Scientist: Which surface of the target, dihydrofolate reductase from Haloarcula japonica, does this minibinder cover? Here are the sequences.

Target: MKLSLIAAVAANGVIGAGGDIPWQFPEDLTHFKQTTIGHPVIMGRRTFESIRRELGGPLPERLNIVLTTTPHRLPDNVTAVTSTTAALAEAADSDASTAYVIGGATVYKQFLPQADELILTELTAAFDGDTVFPTVDWSCWTETDRTTHSDFDIVKYTRTSSDSE

Starting binder: GPADRRVRLEVRTADGEDVVLEAPASVFEQAFRIARRQNLPSQNIRLRSADGVYHIRADTDRDGDYYPLTLTRRGKPGTARYRIQ

A model of the two together, with the target as the first chain:
């Protein structure tokens, strides 16, 4: 199973401000849905609470896996886990080809060492905020796809393969 | 206006090329402000140029009048410095 981080990131690294996303791009929301639907999604508790406030429940048509130290505080319609190992085991049991890590910043940082793919909506603008994407060692990542929009690019990166010849 | 002020970065790539990047000063200033507020050792900045996209790690430890930068473009590493304004 492939592990992919999916995020929208401002030019200055910001992914959020005050518990919200400081931008609204409908094309990016469509991209997120189309990419993740039918797959397990892994998130932190604050990200799940933000989704619940907006949608009234978990993301539809996706196995919602929530990483939290307090799993008993979550509703029965999500999968609550207390470790990254448990999150990955739950995702693997779904038989999906890819699991997506959808945030927030702490959860991105925890899964980045194991990620096979980054799918980044790279905003052209900088935004003020209090939450940033974790530091990536870009020498370890190769761009494999880029789709240009007016306010952002959607870019895929895969870990740079070592030459085994 | 003042928010549009630009800075020039002289980039030394690992393969020995020298490249000049121009960027809005606000990208760096916002990134350093966030790093100071959150006590981060570095901040990530992305710059789009005619020759591609540069992923920049700006260290918050100063070297005199400069912040050291490490960067990558198409997997090729490089260095630069941001002059403190």
């Amino acid at each position: 199973m492939k592990l992919s981080l999916i995020a929208a990131v401002a030019a200055n690294g910001v992914i959020g401000a005050g518990g919200d996303i400081p931008w609204q791009f409908p094309e990016d929301l469509t991209h997120f849905k189309q990419t993740t639907i039918g797959h397990p999604v892994i998130m932190g508790r604050r990200t799940f609470e933000s989704i619940r406030r907006e949608l009234g429940g978990p993301l539809p048509e996706r196995l919602n896996i929530v990483l939290t130290t307090t799993p008993h505080r979550l509703p029965d319609n999500v999968t609550a886990v207390t470790s990254t190992t448990a999150a990955l085991a739950e995702a693997a049991d779904s038989d999906a080809s890819t699991a997506y890590v959808i945030g927030g910043a702490t959860v991105y940082k925890q899964f980045l060492p194991q990620a096979d793919e980054l799918i980044l909506t790279e905003l052209t603008a900088a935004f003020d905020g209090d939450t940033v994407f974790p530091t990536v060692d870009w020498s370890c990542w190769t761009e494999t796809d880029r789709t240009t929009h007016s306010d952002f690019d959607i870019v895929k990166y895969t870990r740079t393969s070592s030459d085994s010849e | 206006g003042p928010a549009d002020r630009r800075v020039r970065l002289e980039v030394r790539t690992a393969d020995g090329e020298d490249v000049v990047l121009e960027a809005p000063a606000s990208v760096f200033e916002q990134a350093f402000r966030i790093a100071r507020r959150q006590n981060l050792p570095s901040q990530n900045i992305r710059l789009r140029s005619a020759d591609g996209v540069y992923h920049i790690r700006a260290d918050t430890d100063r070297d005199g009048d400069y912040y050291p930068l490490t960067l990558t473009r198409r997997g090729k590493p490089g260095t630069a410095r941001y002059r403190i304004q």

Colleague: It covers several strands and neighbouring loops, rich in acidic side chains. The binder's first helix meets the target's Asn12 and Asp128, while its strands lie against Ala11, Glu122, Trp138 and Asp153. All structures and effects on binding here are a prediction model's estimates, not measurements.

Scientist: What happens to the binder with methionine in place of Gln30, methionine in place of Arg48 and isoleucine in place of Val53?

Colleague: That mutant ranks lower than the start and has no reliable pose. Gln30 hydrogen-bonds to the target's Asn12 and Arg48 pairs with its Asp153, while Val53 only grazes the surface. Methionine can replace neither polar link, which may explain the drop.

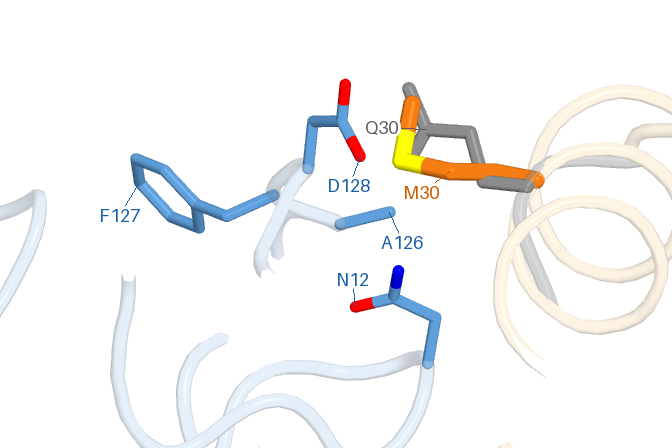
Methionine in place of Gln30 near the target's Asn12 and Asp128, with the old side chain gray, the new one orange and target residues blue. These views use one predicted model apiece and draw its polar contacts as dashes; the text follows the consensus of the predictions, so the two can differ.

Scientist: And asparagine in place of Gln43, histidine in place of Val53 and serine in place of Gly75?

Colleague: It scores far below the start, and the model cannot place it confidently. The shorter asparagine might miss the target's Asn12 backbone, which Gln43 reaches, or histidine might crowd its Glu122 and Arg146. Gly75 hardly touches the target.

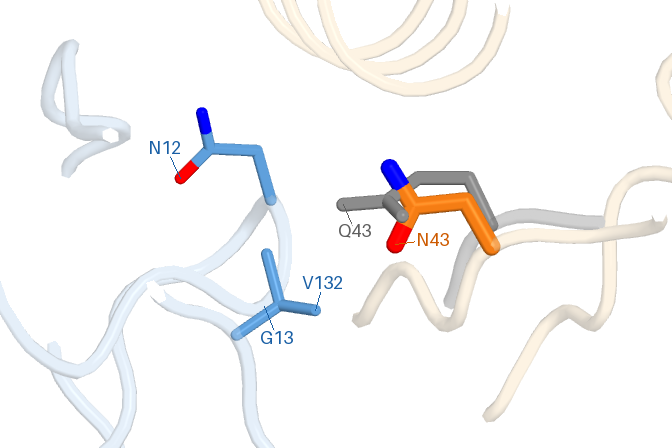
Asparagine in place of Gln43, overlaid on the earlier pose near the target's Asn12 and Val132.

Scientist: What about glutamine in place of Arg46, alone?

Colleague: It is predicted to be tolerated, ranking about level, so the starting design stays. Glutamine loses the salt bridge to the target's Glu122 and a hydrogen bond to its Ala10, but keeps the packing and the backbone links to Val9, Ala11 and Leu123. The binder's Val53 also settles against the target's Arg146. Positive charge seems dispensable at position 46.

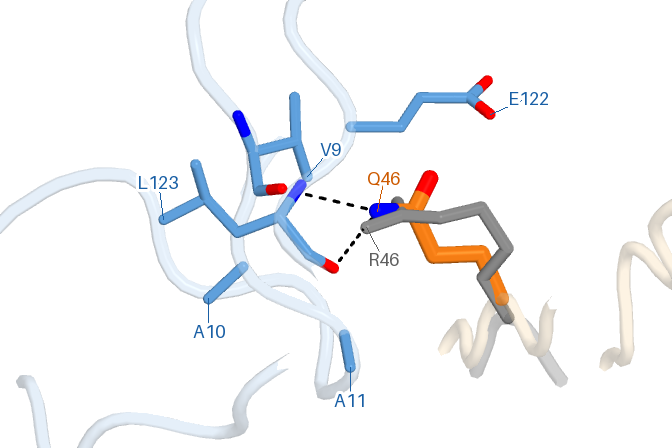
Glutamine in place of Arg46, beside the target's Val9, Ala11 and Glu122.

Scientist: Suppose we take methionine in place of Arg33, alanine in place of Arg46 and glutamate in place of Arg48?

Colleague: That is far less likely to bind, by the model, and no dependable pose emerges. These arginines pair with the target's Asp128, Glu122 and Asp153, respectively. Removing them and adding an acid probably suits this negative surface poorly.

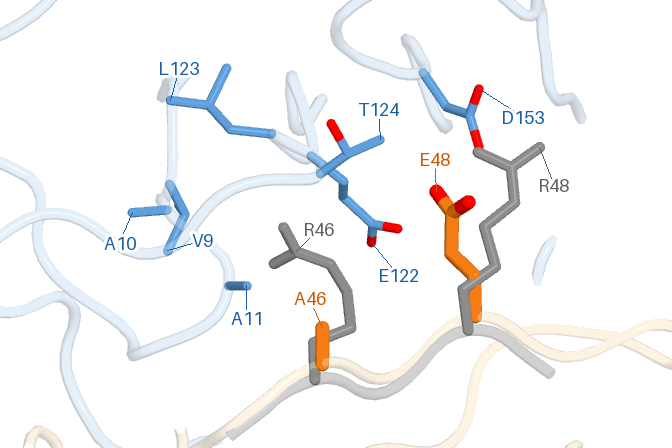
Alanine in place of Arg46 and glutamate in place of Arg48, overlaid on the earlier pose near the target's Glu122 and Asp153.

Scientist: How about threonine in place of Glu10, isoleucine in place of Val27 and glutamine in place of Asn44?

Colleague: This ranks higher and becomes the best design so far. The binder's position 27 shifts its packing from the target's Asn12 to Ala11. The longer Gln44 still rests on the target's Thr135, but bonds to the backbone of Val136 instead of Pro134. Position 10 makes no lasting contact either way. No single replacement can take the credit.

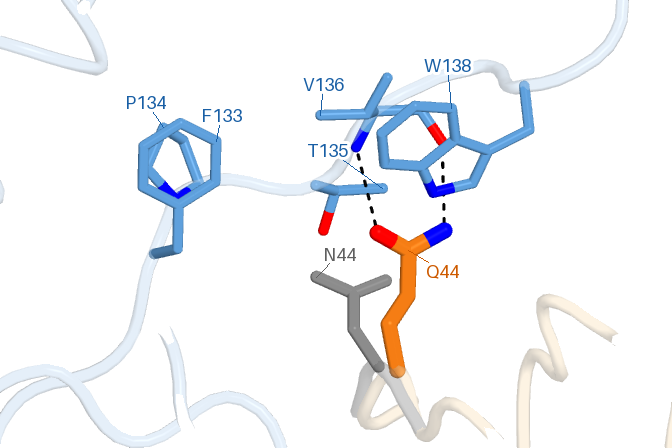
Glutamine in place of Asn44, alongside the target's Pro134, Thr135 and Val136.

Scientist: Building on that, what about methionine in place of Ile45, arginine in place of Gly75 and arginine in place of Pro77?

Colleague: The combination is predicted to be advantageous and is carried forward. Met45 packs against the target's Asn12, where isoleucine only brushed Ala11. Positions 75 and 77 had no steady partners. Now Arg75 lies against the target's Ser139, Trp141 and Thr160, and Arg77 forms a salt bridge with its Asp137 and a hydrogen bond with Ser139. The long side chains plausibly help by widening the interface.

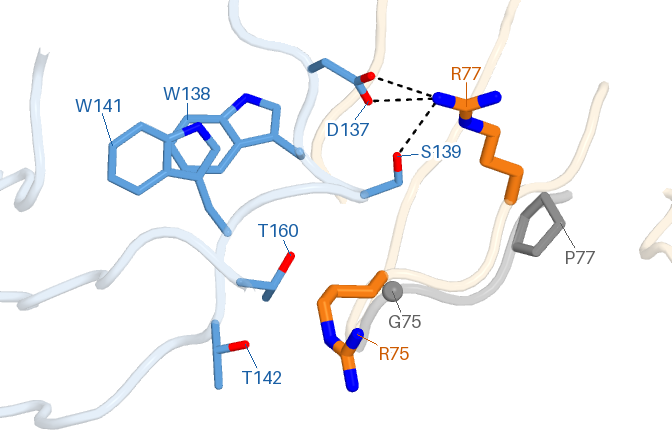
Arginine in place of both Gly75 and Pro77, near the target's Asp137, Ser139 and Trp141.

Scientist: Then valine in place of Leu40, serine in place of Arg46 and glutamate in place of Arg48?

Colleague: It falls far below the best design so far, with an uncertain pose. Leu40 only skims the target's Val132. Serine is probably too short for Arg46's side-chain bonds, and glutamate at 48 could repel the target's Asp153, despite the positive Arg146 nearby.

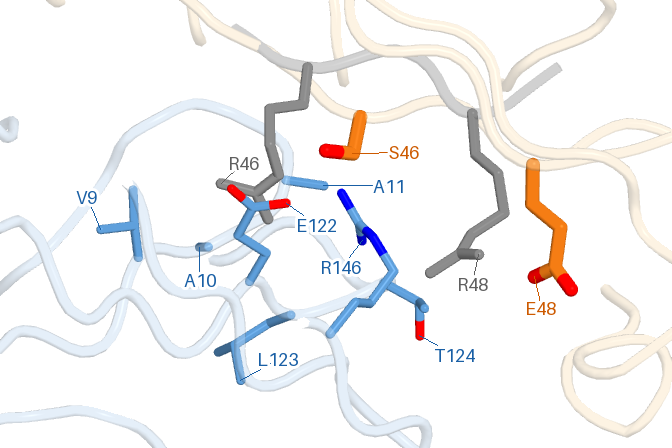
Serine in place of Arg46 and glutamate in place of Arg48, near the target's Glu122 and Arg146.

Scientist: What of glutamine in place of Ile34, tryptophan in place of Gln43 and leucine in place of Arg48?

Colleague: The mutant ranks far lower and has no trustworthy pose. Leucine cannot pair with the target's Asp153. Tryptophan may be too bulky where Gln43 meets the target's Asn12 and Val132, and glutamine puts a polar group where Ile34 lightly touches its Val14 and Val132. Any of these could matter.

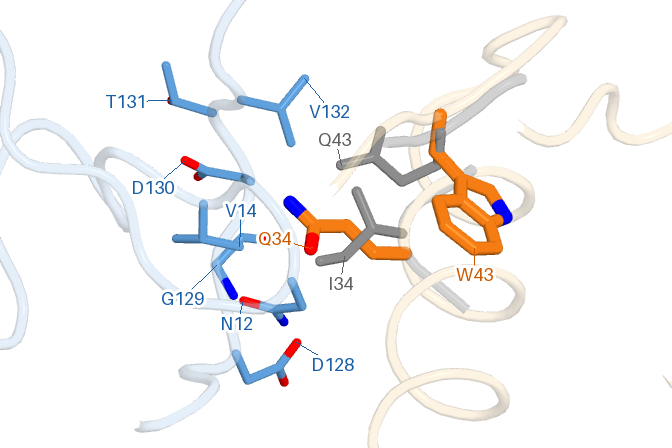
Glutamine in place of Ile34 and tryptophan in place of Gln43, overlaid on the earlier pose near the target's Asn12 and Val132.

Scientist: And leucine in place of Ile34, asparagine in place of His55 and lysine in place of Arg77?

Colleague: They are predicted to be very damaging, leaving the pose unresolved. His55 hydrogen-bonds to the target's Trp138 and Tyr157 and packs on the tryptophan, which a side chain without a ring may do poorly. Lysine keeps Arg77's charge but may not span the target's Asp137 and Ser139. Leucine's part is unclear.

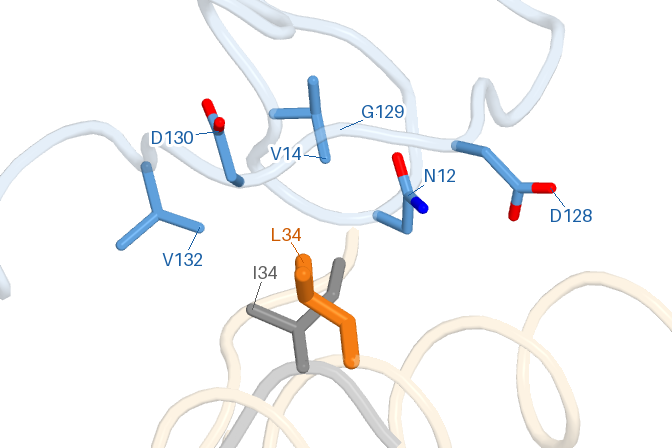
Leucine in place of Ile34, near the target's Val14 and Val132.

Scientist: How does it fare with phenylalanine in place of Leu40, serine in place of Arg57 and tyrosine in place of Arg75?

Colleague: It scores far below the best design so far. Phe40 packs more fully on the target's Val132, but Ser57 loses a light touch on its Thr135, and Tyr75 merely grazes Ser139 and Thr142. The binder's His55 also trades its bond to the target's Trp138 for packing on Tyr157. Losing Arg75's broad contact may outweigh the gains.

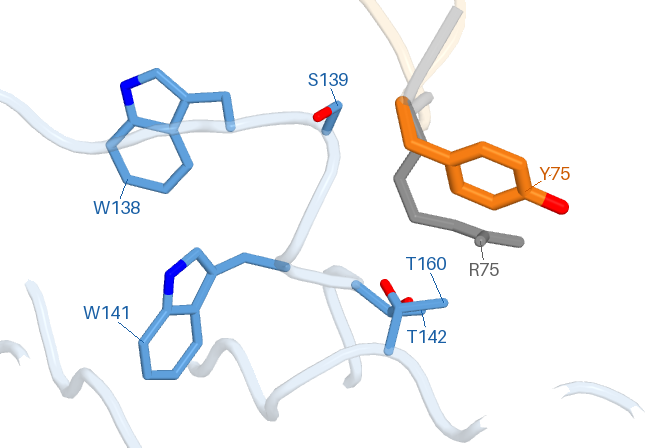
Tyrosine in place of Arg75, near the target's Ser139, Trp141 and Thr142.

Scientist: What about tyrosine in place of Gln43, valine in place of Met45 and alanine in place of Arg46?

Colleague: This one is less likely to bind, by the model. Tyr43 has no steady partner, Val45 scarcely reaches the target's Asn12, and Ala46 keeps only the backbone bond to its Ala11. The binder's His55 swaps its hydrogen bonds to the target's Trp138 and Tyr157 for one to Glu122. The smaller side chains probably leave this strand poorly packed.

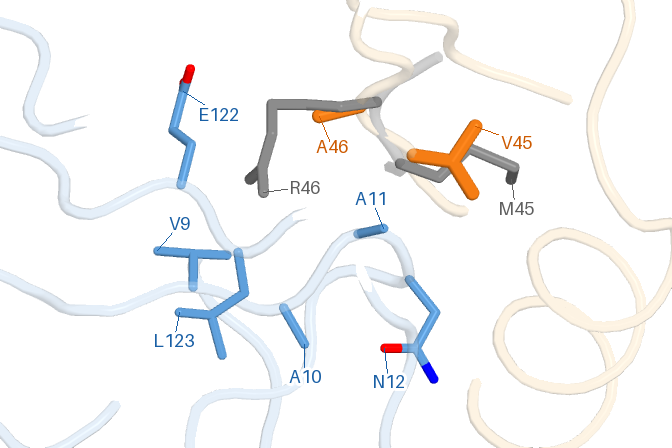
Alanine in place of Arg46 and valine in place of Met45, near the target's Ala11, Asn12 and Glu122.

Scientist: And serine in place of Gln30, by itself?

Colleague: It ranks higher and is kept. Both side chains hydrogen-bond to the target's Asn12, so the contacts do not explain the gain. Perhaps the shorter one makes that bond with less flexibility to give up.

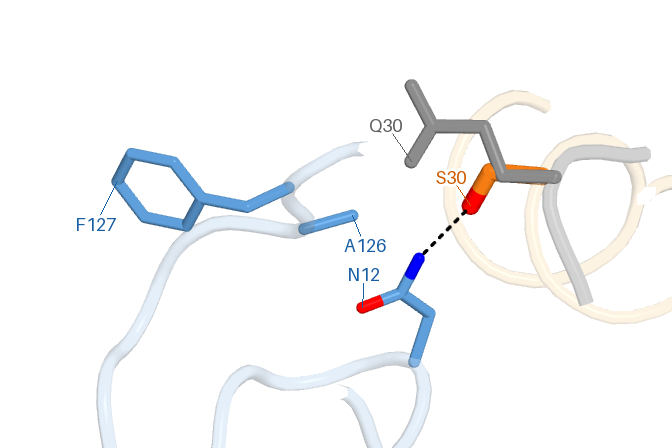
Serine in place of Gln30, beside the target's Asn12.

Scientist: On that design, what about leucine in place of Gln43, phenylalanine in place of Arg46 and valine in place of Leu71?

Colleague: The mutant scores above it and becomes the best design so far. Phe46 gives up arginine's side-chain bonds but keeps the backbone bond to the target's Ala11, packing against its Val9, Glu122 and Trp138. The ring may suit this partly nonpolar spot. Leu43 loses glutamine's contacts, position 71 still has none, and the binder's Ile27 and Ala31 now pack on the target's Asn12.

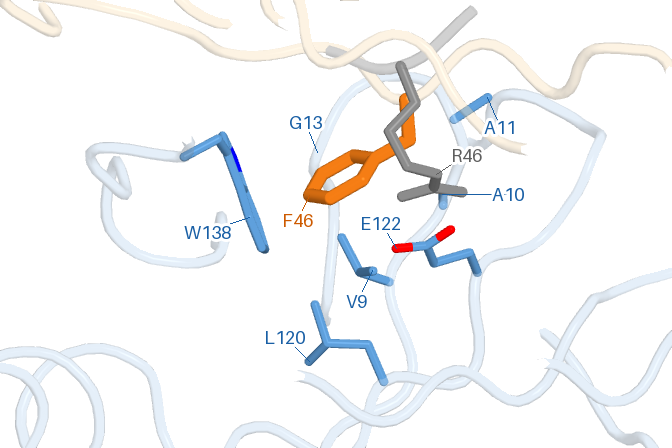
Phenylalanine in place of Arg46, among the target's Val9, Glu122 and Trp138.

Scientist: What does arginine in place of Gln38 do alone?

Colleague: It is predicted to be severely damaging, with no convincing pose. Gln38 packs against the target's Asp130, so charge alone would seem to favor arginine. The longer side chain may not fit against that loop, though the contacts cannot settle it.

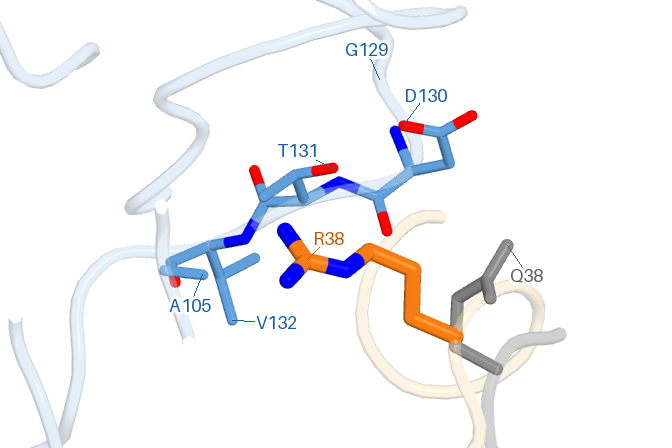
Arginine in place of Gln38, overlaid on the earlier pose near the target's Gly129 and Asp130.

Scientist: How about arginine in place of Phe46, lysine in place of Arg62 and valine in place of Thr72?

Colleague: That ranks lower. Arg46 regains its backbone links and salt bridge to the target's Glu122, but loses the packing on its Val9 and Trp138. The binder's Gln44 also loses bonds to the target's Phe133 and Pro134. Position 72 stays against that tryptophan, and position 62 remains out of contact.

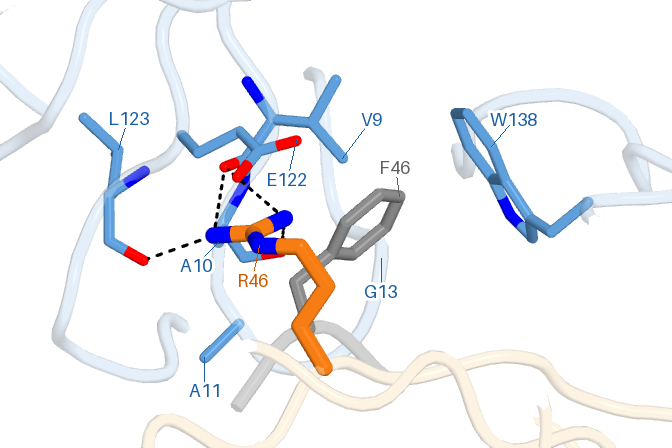
Arginine in place of Phe46, beside the target's Val9, Glu122 and Trp138.

Scientist: And arginine in place of Phe46, arginine in place of Ser49 and lysine in place of Arg62?

Colleague: By the model, it is far less likely to bind. Arg46 pairs with the target's Glu122 without recovering its side-chain bonds to the backbone, and the binder's Gln44 loses the same bonds as before. Positions 49 and 62 make no steady contact. Both mutants hint that phenylalanine suits position 46 better, though neither isolates it.

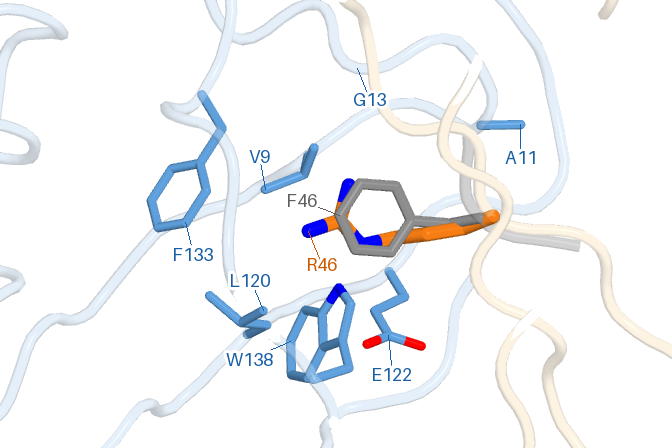
Arginine in place of Phe46, near the target's Ala11, Glu122 and Phe133.

Scientist: Which design comes out best overall?

Colleague: The one that introduced Phe46. It ranks far higher than the start, with a confidently predicted interface, and also carries Thr10, Ile27, Ser30, Leu43, Gln44, Met45, Val71, Arg75 and Arg77.

Final binder: GPADRRVRLTVRTADGEDVVLEAPASIFESAFRIARRQNLPSLQMFLRSADGVYHIRADTDRDGDYYPLTVTRRRKRGTARYRIQ

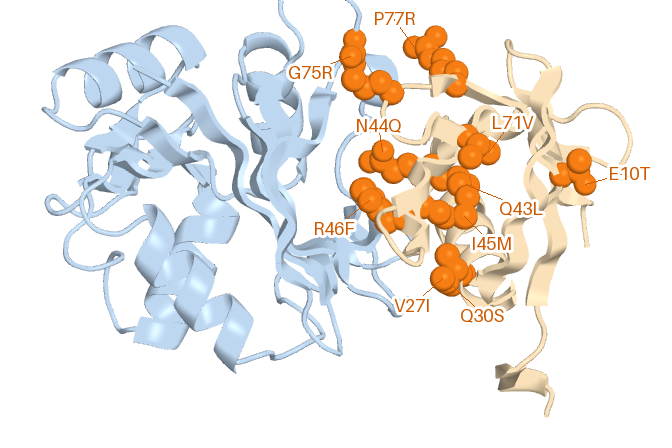
The whole final complex, with the target pale blue, the binder pale orange and side chains that differ from the start as orange spheres.

Scientist: So what does this target want from a binder?

Colleague: The predictions favor a packed centre with well-placed positive charges around it. Binder position 46 appears to suit an aromatic ring against the target's Val9 and Trp138, flanked by Gln44 bonding to the target's backbone and His55 against its Tyr157. Position 30 prefers small, polar serine at the target's Asn12. Arginines at binder positions 37, 48 and 77 pair with the target's Asp128, Asp153 and Asp137, while Arg75 covers its Ser139 and Trp141.

The predictions disfavor arginine at binder position 38. Less certainly, since those replacements come in groups, they argue against very small side chains at 46 and against giving up Arg48, His55 or Arg75.